# Shaping a nanobody against UPF0102 protein H9943_09415

The target is UPF0102 protein H9943_09415, from Oscillospiraceae.

Target sequence: MDARTLGAYGESLAAAYYRKQGFEIITANYRTRMGEVDLIVSNGKLLIFVEVKARSRGALAPGRCAVTKSKQRRVIAAAKAYLASHPEWDCAMRFDVYEVTQRGMDYEEICIENAFMV

Starting nanobody, numbered sequentially along the chain: EVQLVESGGGLVQPGGSLRLSCAASGYTSSIINMGWYRQAPGKGREFVAAIIDGGYQIYADSVKGRFTISRDNSKNTVYLQMNSLRAEDTAVYYCAAIVYFGKLPTYWGQGTQVTVSS

Predicted structure:
Amino acid sequence: MDARTLGAYGESLAAAYYRKQGFEIITANYRTRMGEVDLIVSNGKLLIFVEVKARSRGALAPGRCAVTKSKQRRVIAAAKAYLASHPEWDCAMRFDVYEVTQRGMDYEEICIENAFMV
Amino acid sequence: EVQLVESGGGLVQPGGSLRLSCAASGYTSSIINMGWYRQAPGKGREFVAAIIDGGYQIYADSVKGRFTISRDNSKNTVYLQMNSLRAEDTAVYYCAAIVYFGKLPTYWGQGTQVTVSS
Repeated sequence: MDARTLGAYGESLAAAYYRKQGFEIITANYRTRMGEVDLIVSNGKLLIFVEVKARSRGALAPGRCAVTKSKQRRVIAAAKAYLASHPEWDCAMRFDVYEVTQRGMDYEEICIENAFMV
Repeated sequence: EVQLVESGGGLVQPGGSLRLSCAASGYTSSIINMGWYRQAPGKGREFVAAIIDGGYQIYADSVKGRFTISRDNSKNTVYLQMNSLRAEDTAVYYCAAIVYFGKLPTYWGQGTQVTVSS
């Protein structure tokens, strides 16, 4: 599976995970000049901004990599832009990383809650 | 709690200019966005402009190139310079601060009337 296809599938797996946890997908692939966030989800009491990382085990890349500070700043900037356009939210906010690792025909999924903060 | 005081509204002719000010006081250290919103008679409140980290400015498409948001050195006062005003800019303009402190409360000013007419 190429990287673009794996990325899209990883986002669908993340969306399914959050739906099973009782969250609604508010929007996906929210982009601004300052940054982007892969998923925005909410259950009415918690608003979560999600970065999805998808990779194949056996690629030349090292093992798991943390989301860089630069990427964290881009996700936070996109979240602040989203909140400026939707000032009605009055609930807790969280930033998660959802990791998807392809292992041949199978996928390992790990949700890292509160992976970074504002 | 955050308190917001707007000033600068008034009556102007089309093509004219106004400068709105909004001073925040109280627990200002947790403000993540400050911005301007407006509500025309019989319509919902709509986004106008906001300023976020690093001084980055966000504008609604309807005001780009005509309005400029800025912030003073203390970062507790924001301004909206409104140039080339049109009749459709007539509205009550509200300052808002989005705060993150476990939750995302939005604090609103009382509003200042801007009327653009001949």

Every structure here is computed, and every effect on binding is inferred from those models, not measured.

## CDR2 beside the target's M34 and K80

What happens when the nanobody changes from I to F at position 58, where the CDR2 isoleucine rests against the target's M34 and A81? The variant comes out far behind the starting design in the prediction. It has no reliable docked arrangement, perhaps because a rigid ring fits poorly where a smaller aliphatic side chain sat.

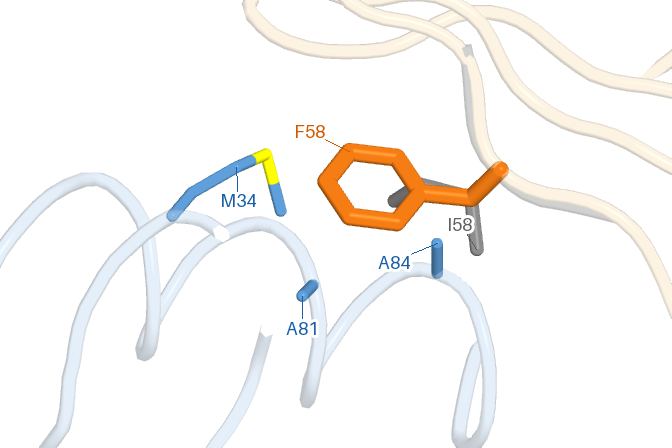
I to F at position 58, laid onto the earlier pose near target M34, A81 and A84, with the old side chain gray, the new one orange and target residues blue. These views use one predicted model apiece and draw its polar contacts as dashes; the text counts only contacts that most of the models share.

How about D to E at position 53 together with Y to I at position 56? In CDR2, D53 lies against the target's K80 and forms a salt bridge with it, while Y56 touches the target's M34. The pair is predicted to impair binding, and the docking becomes uncertain. Glutamate keeps the charge but may carry it too far out, although either substitution could be responsible.

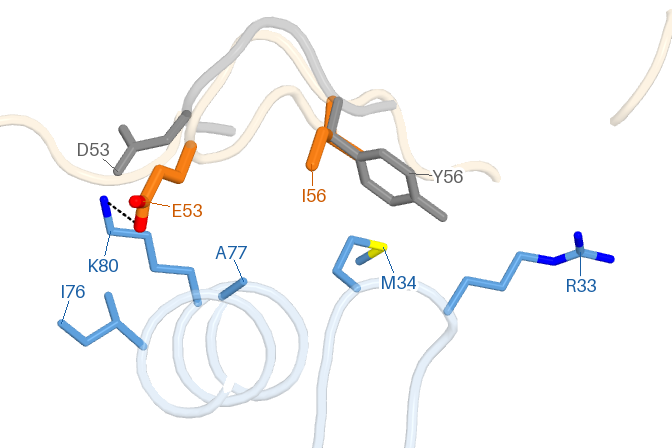
D to E at position 53 and Y to I at position 56, with target M34, A77 and K80.

What does D to R at position 53 do on its own, replacing the partner of the target's K80? It underperforms badly in silico, so the starting design remains the incumbent, the best so far. The variant cannot be placed with confidence. Arginine removes the salt bridge and would bring two positive charges together, a likely source of repulsion.

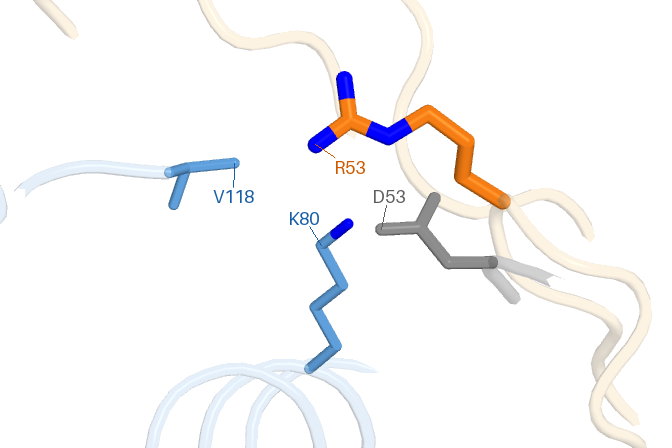
D to R at position 53, laid onto the earlier pose beside target K80 and V118.

## The loops along the target's helix

What follows from N to L at position 33? This CDR1 asparagine touches the target's K80 and hydrogen bonds to its backbone. The variant comes out ahead in the prediction and becomes the incumbent. L33 gives up that bond but reaches K80, L83 and A84 on the target's helix, a largely nonpolar patch that probably suits leucine better than an amide.

Elsewhere, the binder's L104 gains a backbone hydrogen bond with the target's D90. The binder's I58 loses touch with the target's M34, and D53 keeps only its salt bridge to K80.

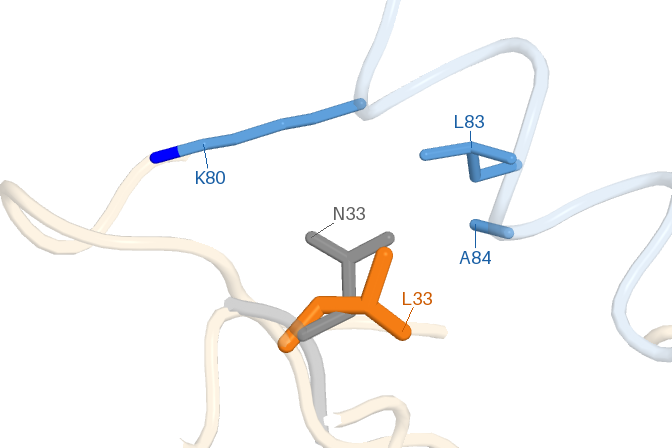
N to L at position 33, with target K80, L83 and A84.

With L33 in place, how does I to F at position 58 fare, now that the isoleucine touches only the target's A81? It is predicted to impair binding severely, and no dependable complex emerges. Losing the M34 contact does not seem to have made room for a ring.

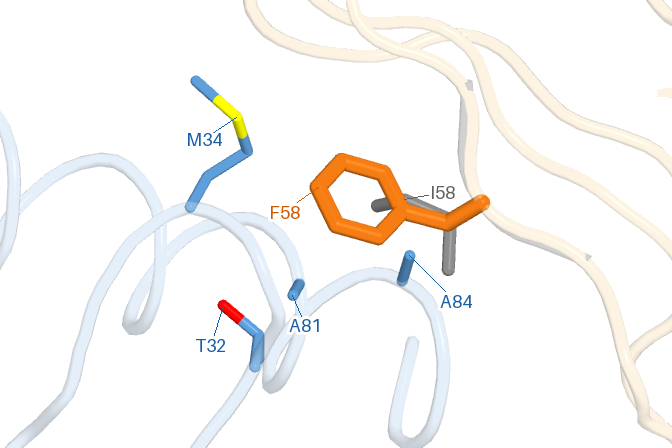
I to F at position 58, laid onto the earlier pose near target T32, M34, A81 and A84.

What about L to Y at position 104? This CDR3 leucine nestles against the target's L83 and M93, while its backbone hydrogen bonds to those of the target's D90 and C91. The variant falls far behind in the prediction, with its placement unresolved. Tyrosine is larger and has a polar tip, so it may crowd this hydrophobic spot and disturb the backbone pairing.

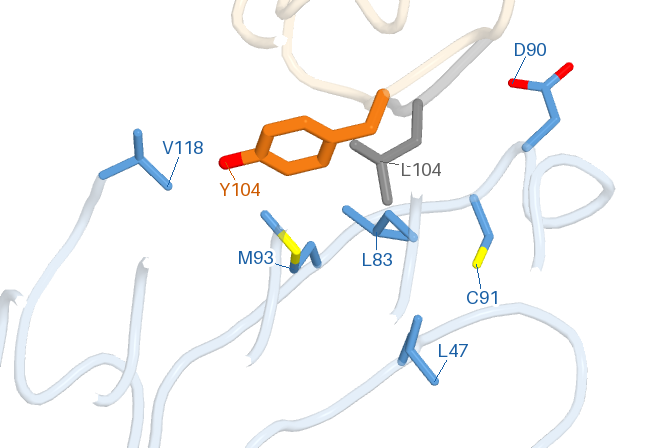
L to Y at position 104, with target L83, D90, C91 and M93.

What is the effect of I to V at position 98, where the CDR3 isoleucine meets the target's L83 and P87? The variant underperforms by a wide margin in silico and has no trustworthy pose. Removing one carbon may loosen the fit in this particular design, but the contacts do not explain so large a drop.

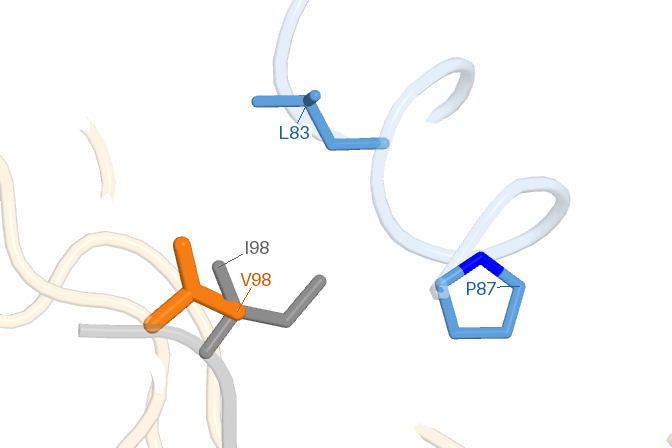
I to V at position 98, with target L83 and P87.

## Positions 56 to 58 and the M34 loop

How does the binder respond to Y to L at position 56 with Q to T at position 57? Y56 leans on the target's M34, and Q57 has no consistent target contact. The pair is predicted to improve binding, and both substitutions join L33 in the new incumbent.

L56 keeps the contact with M34 and T57 just grazes it. The binder's I58 regains M34 too, while its T106 stops packing against the target's P87. Smaller side chains may let CDR2 settle around the methionine, but neither substitution can be credited separately.

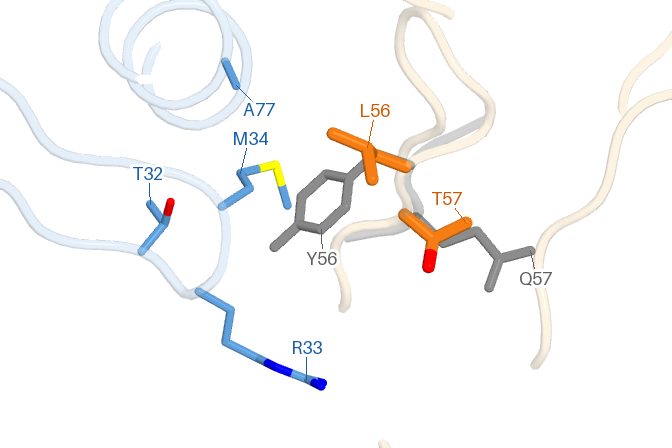
Y to L at position 56 and Q to T at position 57, with target T32, R33, M34 and A77.

What does I to F at position 58 do beside these new neighbors, with the isoleucine again touching the target's M34 and A81? It comes out far behind in the prediction, without a credible docking. The same result in three backgrounds suggests that the limitation lies at position 58 itself.

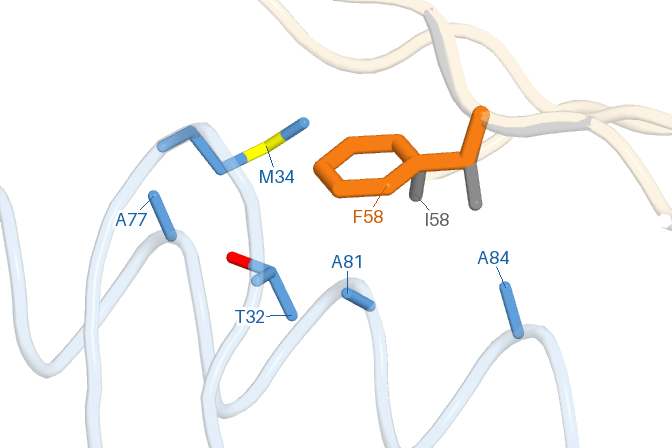
I to F at position 58, laid onto the earlier pose near target M34, A77, A81 and A84.

## The M93 strand and the neighboring helix

What comes of I to A at position 52 combined with Y to M at position 100? I52 in CDR2 sits against the target's A77 and K80. Y100 in CDR3 lies on the target's M93 and hydrogen bonds to its backbone. The variant underperforms the incumbent in silico.

The modelled nanobody adopts a different pose, with A52 against the target's E24 and M100 against its S12, A15 and A16. Altering two anchors at once may leave too little to hold the original arrangement, though their shares cannot be separated.

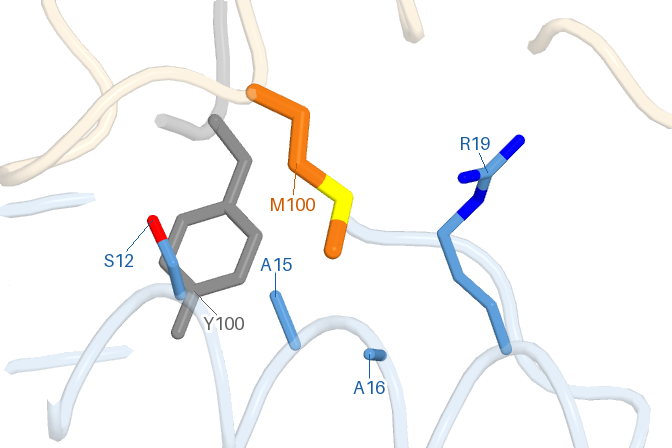
Y to M at position 100, with the old binder laid onto the new pose near target S12, A15, A16 and R19.

And Y to Q at position 100 alone, at that same contact with the target's M93? This is predicted to impair binding greatly, and the complex is left poorly defined. Glutamine can form hydrogen bonds, but it lacks tyrosine's reach and the flat ring that probably helps hold the methionine.

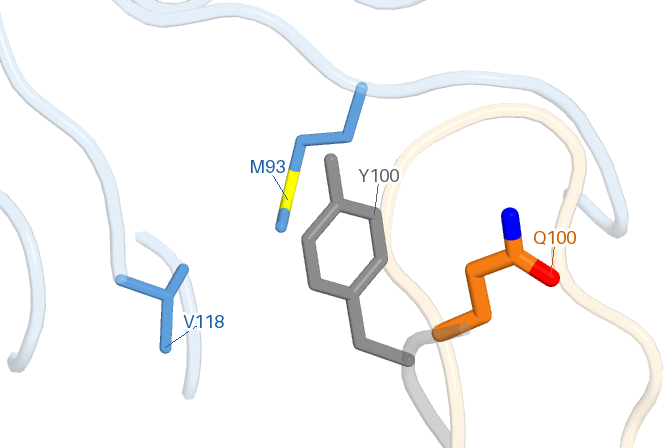
Y to Q at position 100, laid onto the earlier pose beside target M93 and V118.

Where does D to S at position 53 lead, given that the aspartate pairs with the target's K80? The variant lands far behind in the prediction, with no secure pose. Serine is neutral and would not repel lysine as arginine could, so losing the salt bridge appears costly in itself.

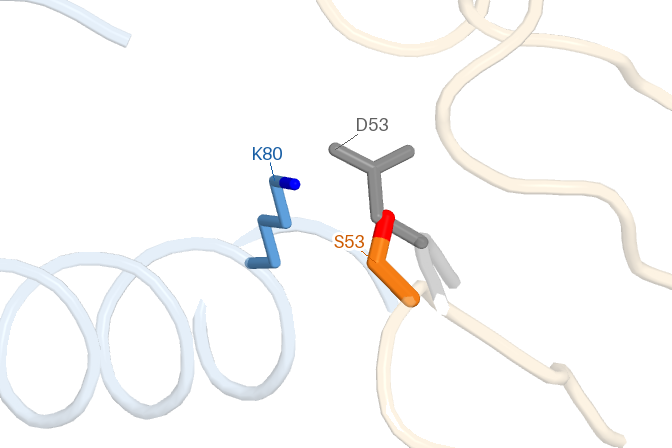
D to S at position 53, with target K80.

How does Y to L at position 100 compare, replacing the tyrosine that both touches and hydrogen bonds to the target's M93? It underperforms heavily in silico, and its docking is unreliable. Leucine is hydrophobic but has no side-chain hydrogen bond to offer, which suggests that nonpolar contact alone is insufficient here.

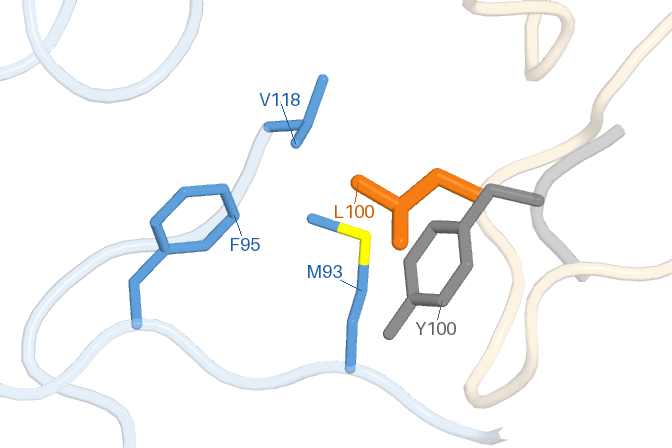
Y to L at position 100, with target M93, F95 and V118.

What if I to F at position 58 accompanies I to T at position 98? The first isoleucine touches the target's M34 and A81, and the second its L83 and P87. The combination is predicted to impair binding sharply and yields no convincing complex. F58 does as much alone, so this says little about T98.

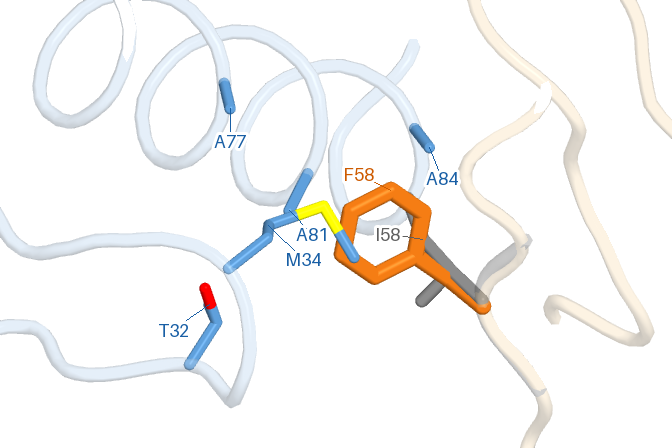
I to F at position 58, laid onto the earlier pose near target T32, M34, A77, A81 and A84.

How do I to E at position 32 and L to W at position 33 work out in CDR1? I32 only brushes the target's K80, L83 and V118, while L33 presses against its K80, L83 and A84. The variant trails far behind in the prediction, with no settled placement. Tryptophan may be too bulky against the helix, or glutamate may be poorly accommodated beside nonpolar residues. The pair cannot tell us which.

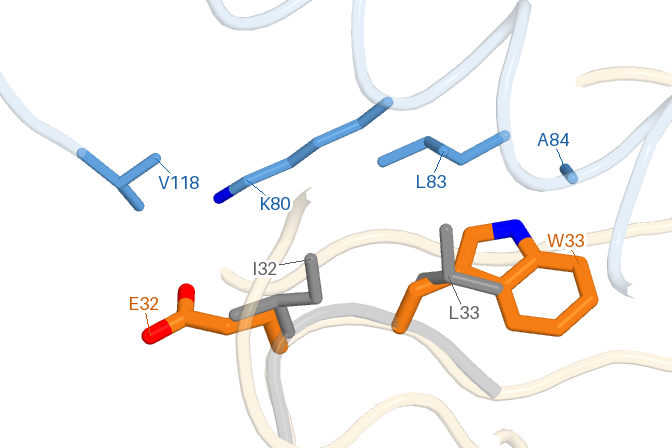
I to E at position 32 and L to W at position 33, laid onto the earlier pose near target K80, L83, A84 and V118.

What about Y to S at position 100, putting a different hydroxyl-bearing residue where tyrosine meets the target's M93? It underperforms drastically in silico and is not docked with any certainty. Serine is probably too short to reach the M93 backbone. Together with glutamine and leucine, it suggests that the ring and the hydroxyl work as a unit.

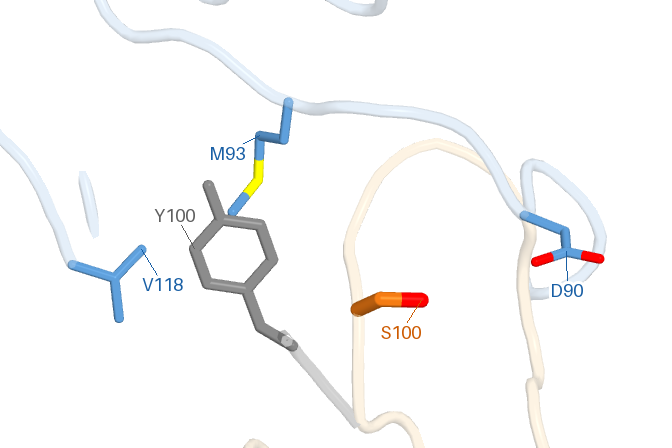
Y to S at position 100, laid onto the earlier pose near target D90, M93 and V118.

## CDR3 and the loop from P87 to C91

What changes with P to N at position 105, where the CDR3 proline makes only glancing contact with the target's D90? The variant comes out far ahead in the prediction and takes over as the incumbent, keeping L33, L56 and T57.

N105 itself only skims the target's W89, and the larger changes lie elsewhere. The binder's Y100 now also touches the target's A92, L104 reaches the target's W89, and the backbone of I32 hydrogen bonds to the target's K80. Meanwhile, L33 loses the target's L83, and L104 loses its bond to D90. Proline restricts the backbone, so replacing it may let CDR3 seat itself more comfortably.

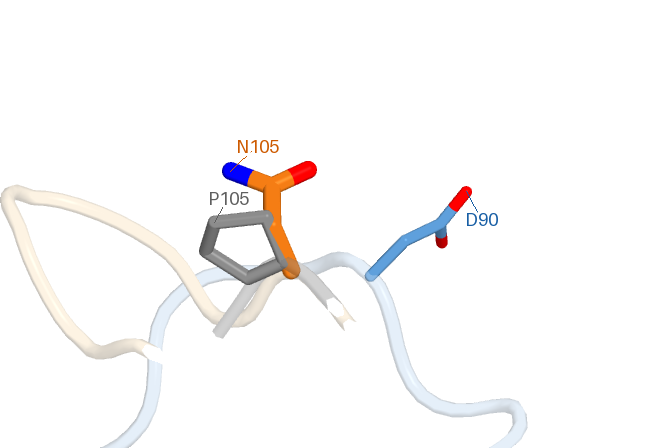
P to N at position 105, with target D90.

In this setting, what does I to T at position 98 do to the contact with the target's L83 and P87? The variant comes out about level in the prediction, and the incumbent keeps I98. T98 has no lasting target contact, but the binder's L33 recovers L83 and its T106 packs against P87 again, which may compensate. Given the earlier valine result, tolerance of a smaller residue here may depend on the rest of the design.

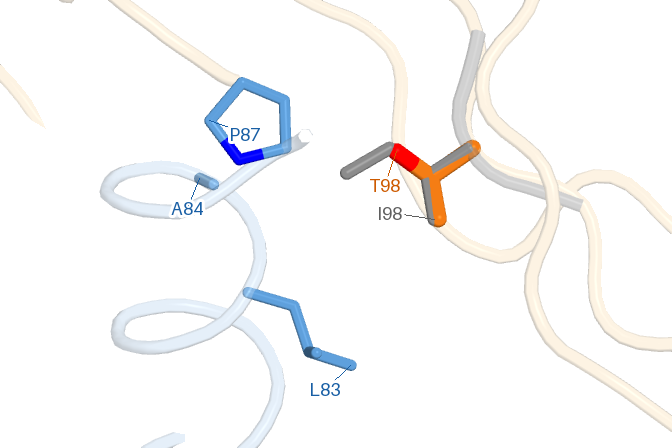
I to T at position 98, with target L83, A84 and P87.

What results from L to M at position 33 with L to Y at position 104? L33 touches the target's K80 and A84. L104 lies against the target's L83, W89 and M93 and pairs its backbone with that of C91. The variant is predicted to impair binding severely, with no reliable pose. Y104 was similarly damaging alone and could account for this, leaving the effect of M33 unknown.

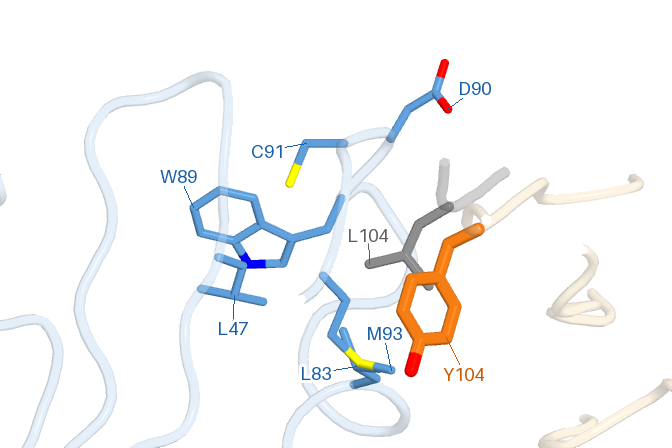
L to Y at position 104, with target L47, L83, W89, D90, C91 and M93.

## What this target wants from a binder

The best design carries N to L at position 33, Y to L at position 56, Q to T at position 57 and P to N at position 105. It far outperforms the starting nanobody in silico, and its interface is modelled with confidence.

Its sequence: EVQLVESGGGLVQPGGSLRLSCAASGYTSSIILMGWYRQAPGKGREFVAAIIDGGLTIYADSVKGRFTISRDNSKNTVYLQMNSLRAEDTAVYYCAAIVYFGKLNTYWGQGTQVTVSS

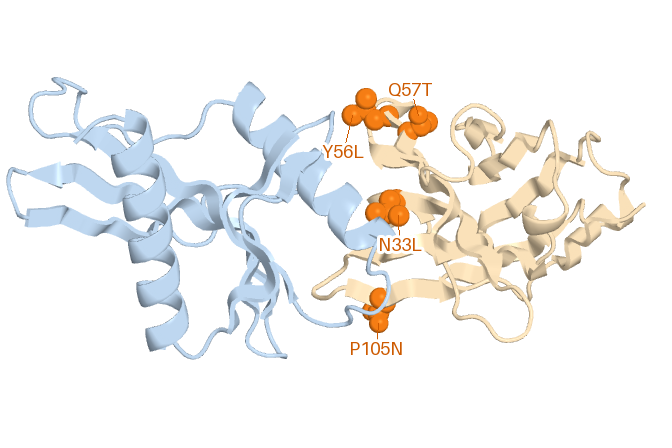
The final complex, with the target pale blue, the binder pale orange and the side chains that differ from the start as orange spheres.

The predictions favor a mostly hydrophobic surface with a few well-placed polar contacts. Along the target's helix, they favor leucine at binder position 33, against K80 and A84, and aspartate at 53 for the salt bridge to K80. Around the target's M34, they favor the binder's aliphatic I52, L56 and I58, with L56 supported only in company with T57.

In CDR3, they favor tyrosine at 100, which covers the target's A92 and M93 and bonds to the M93 backbone. They also favor leucine at 104, among the target's L83, W89 and M93, with its backbone paired to C91, and asparagine over proline at 105. I98 touches the target's L83 and P87 but appears replaceable by threonine in the best design. The binder's framework residues Y37, F47 and W108 cover the target's A84 and P87, though none was varied.

The models argue against phenylalanine at 58, tyrosine at 104, giving up the negative charge at 53, and substitutes for Y100 that offer only polarity or only hydrophobicity.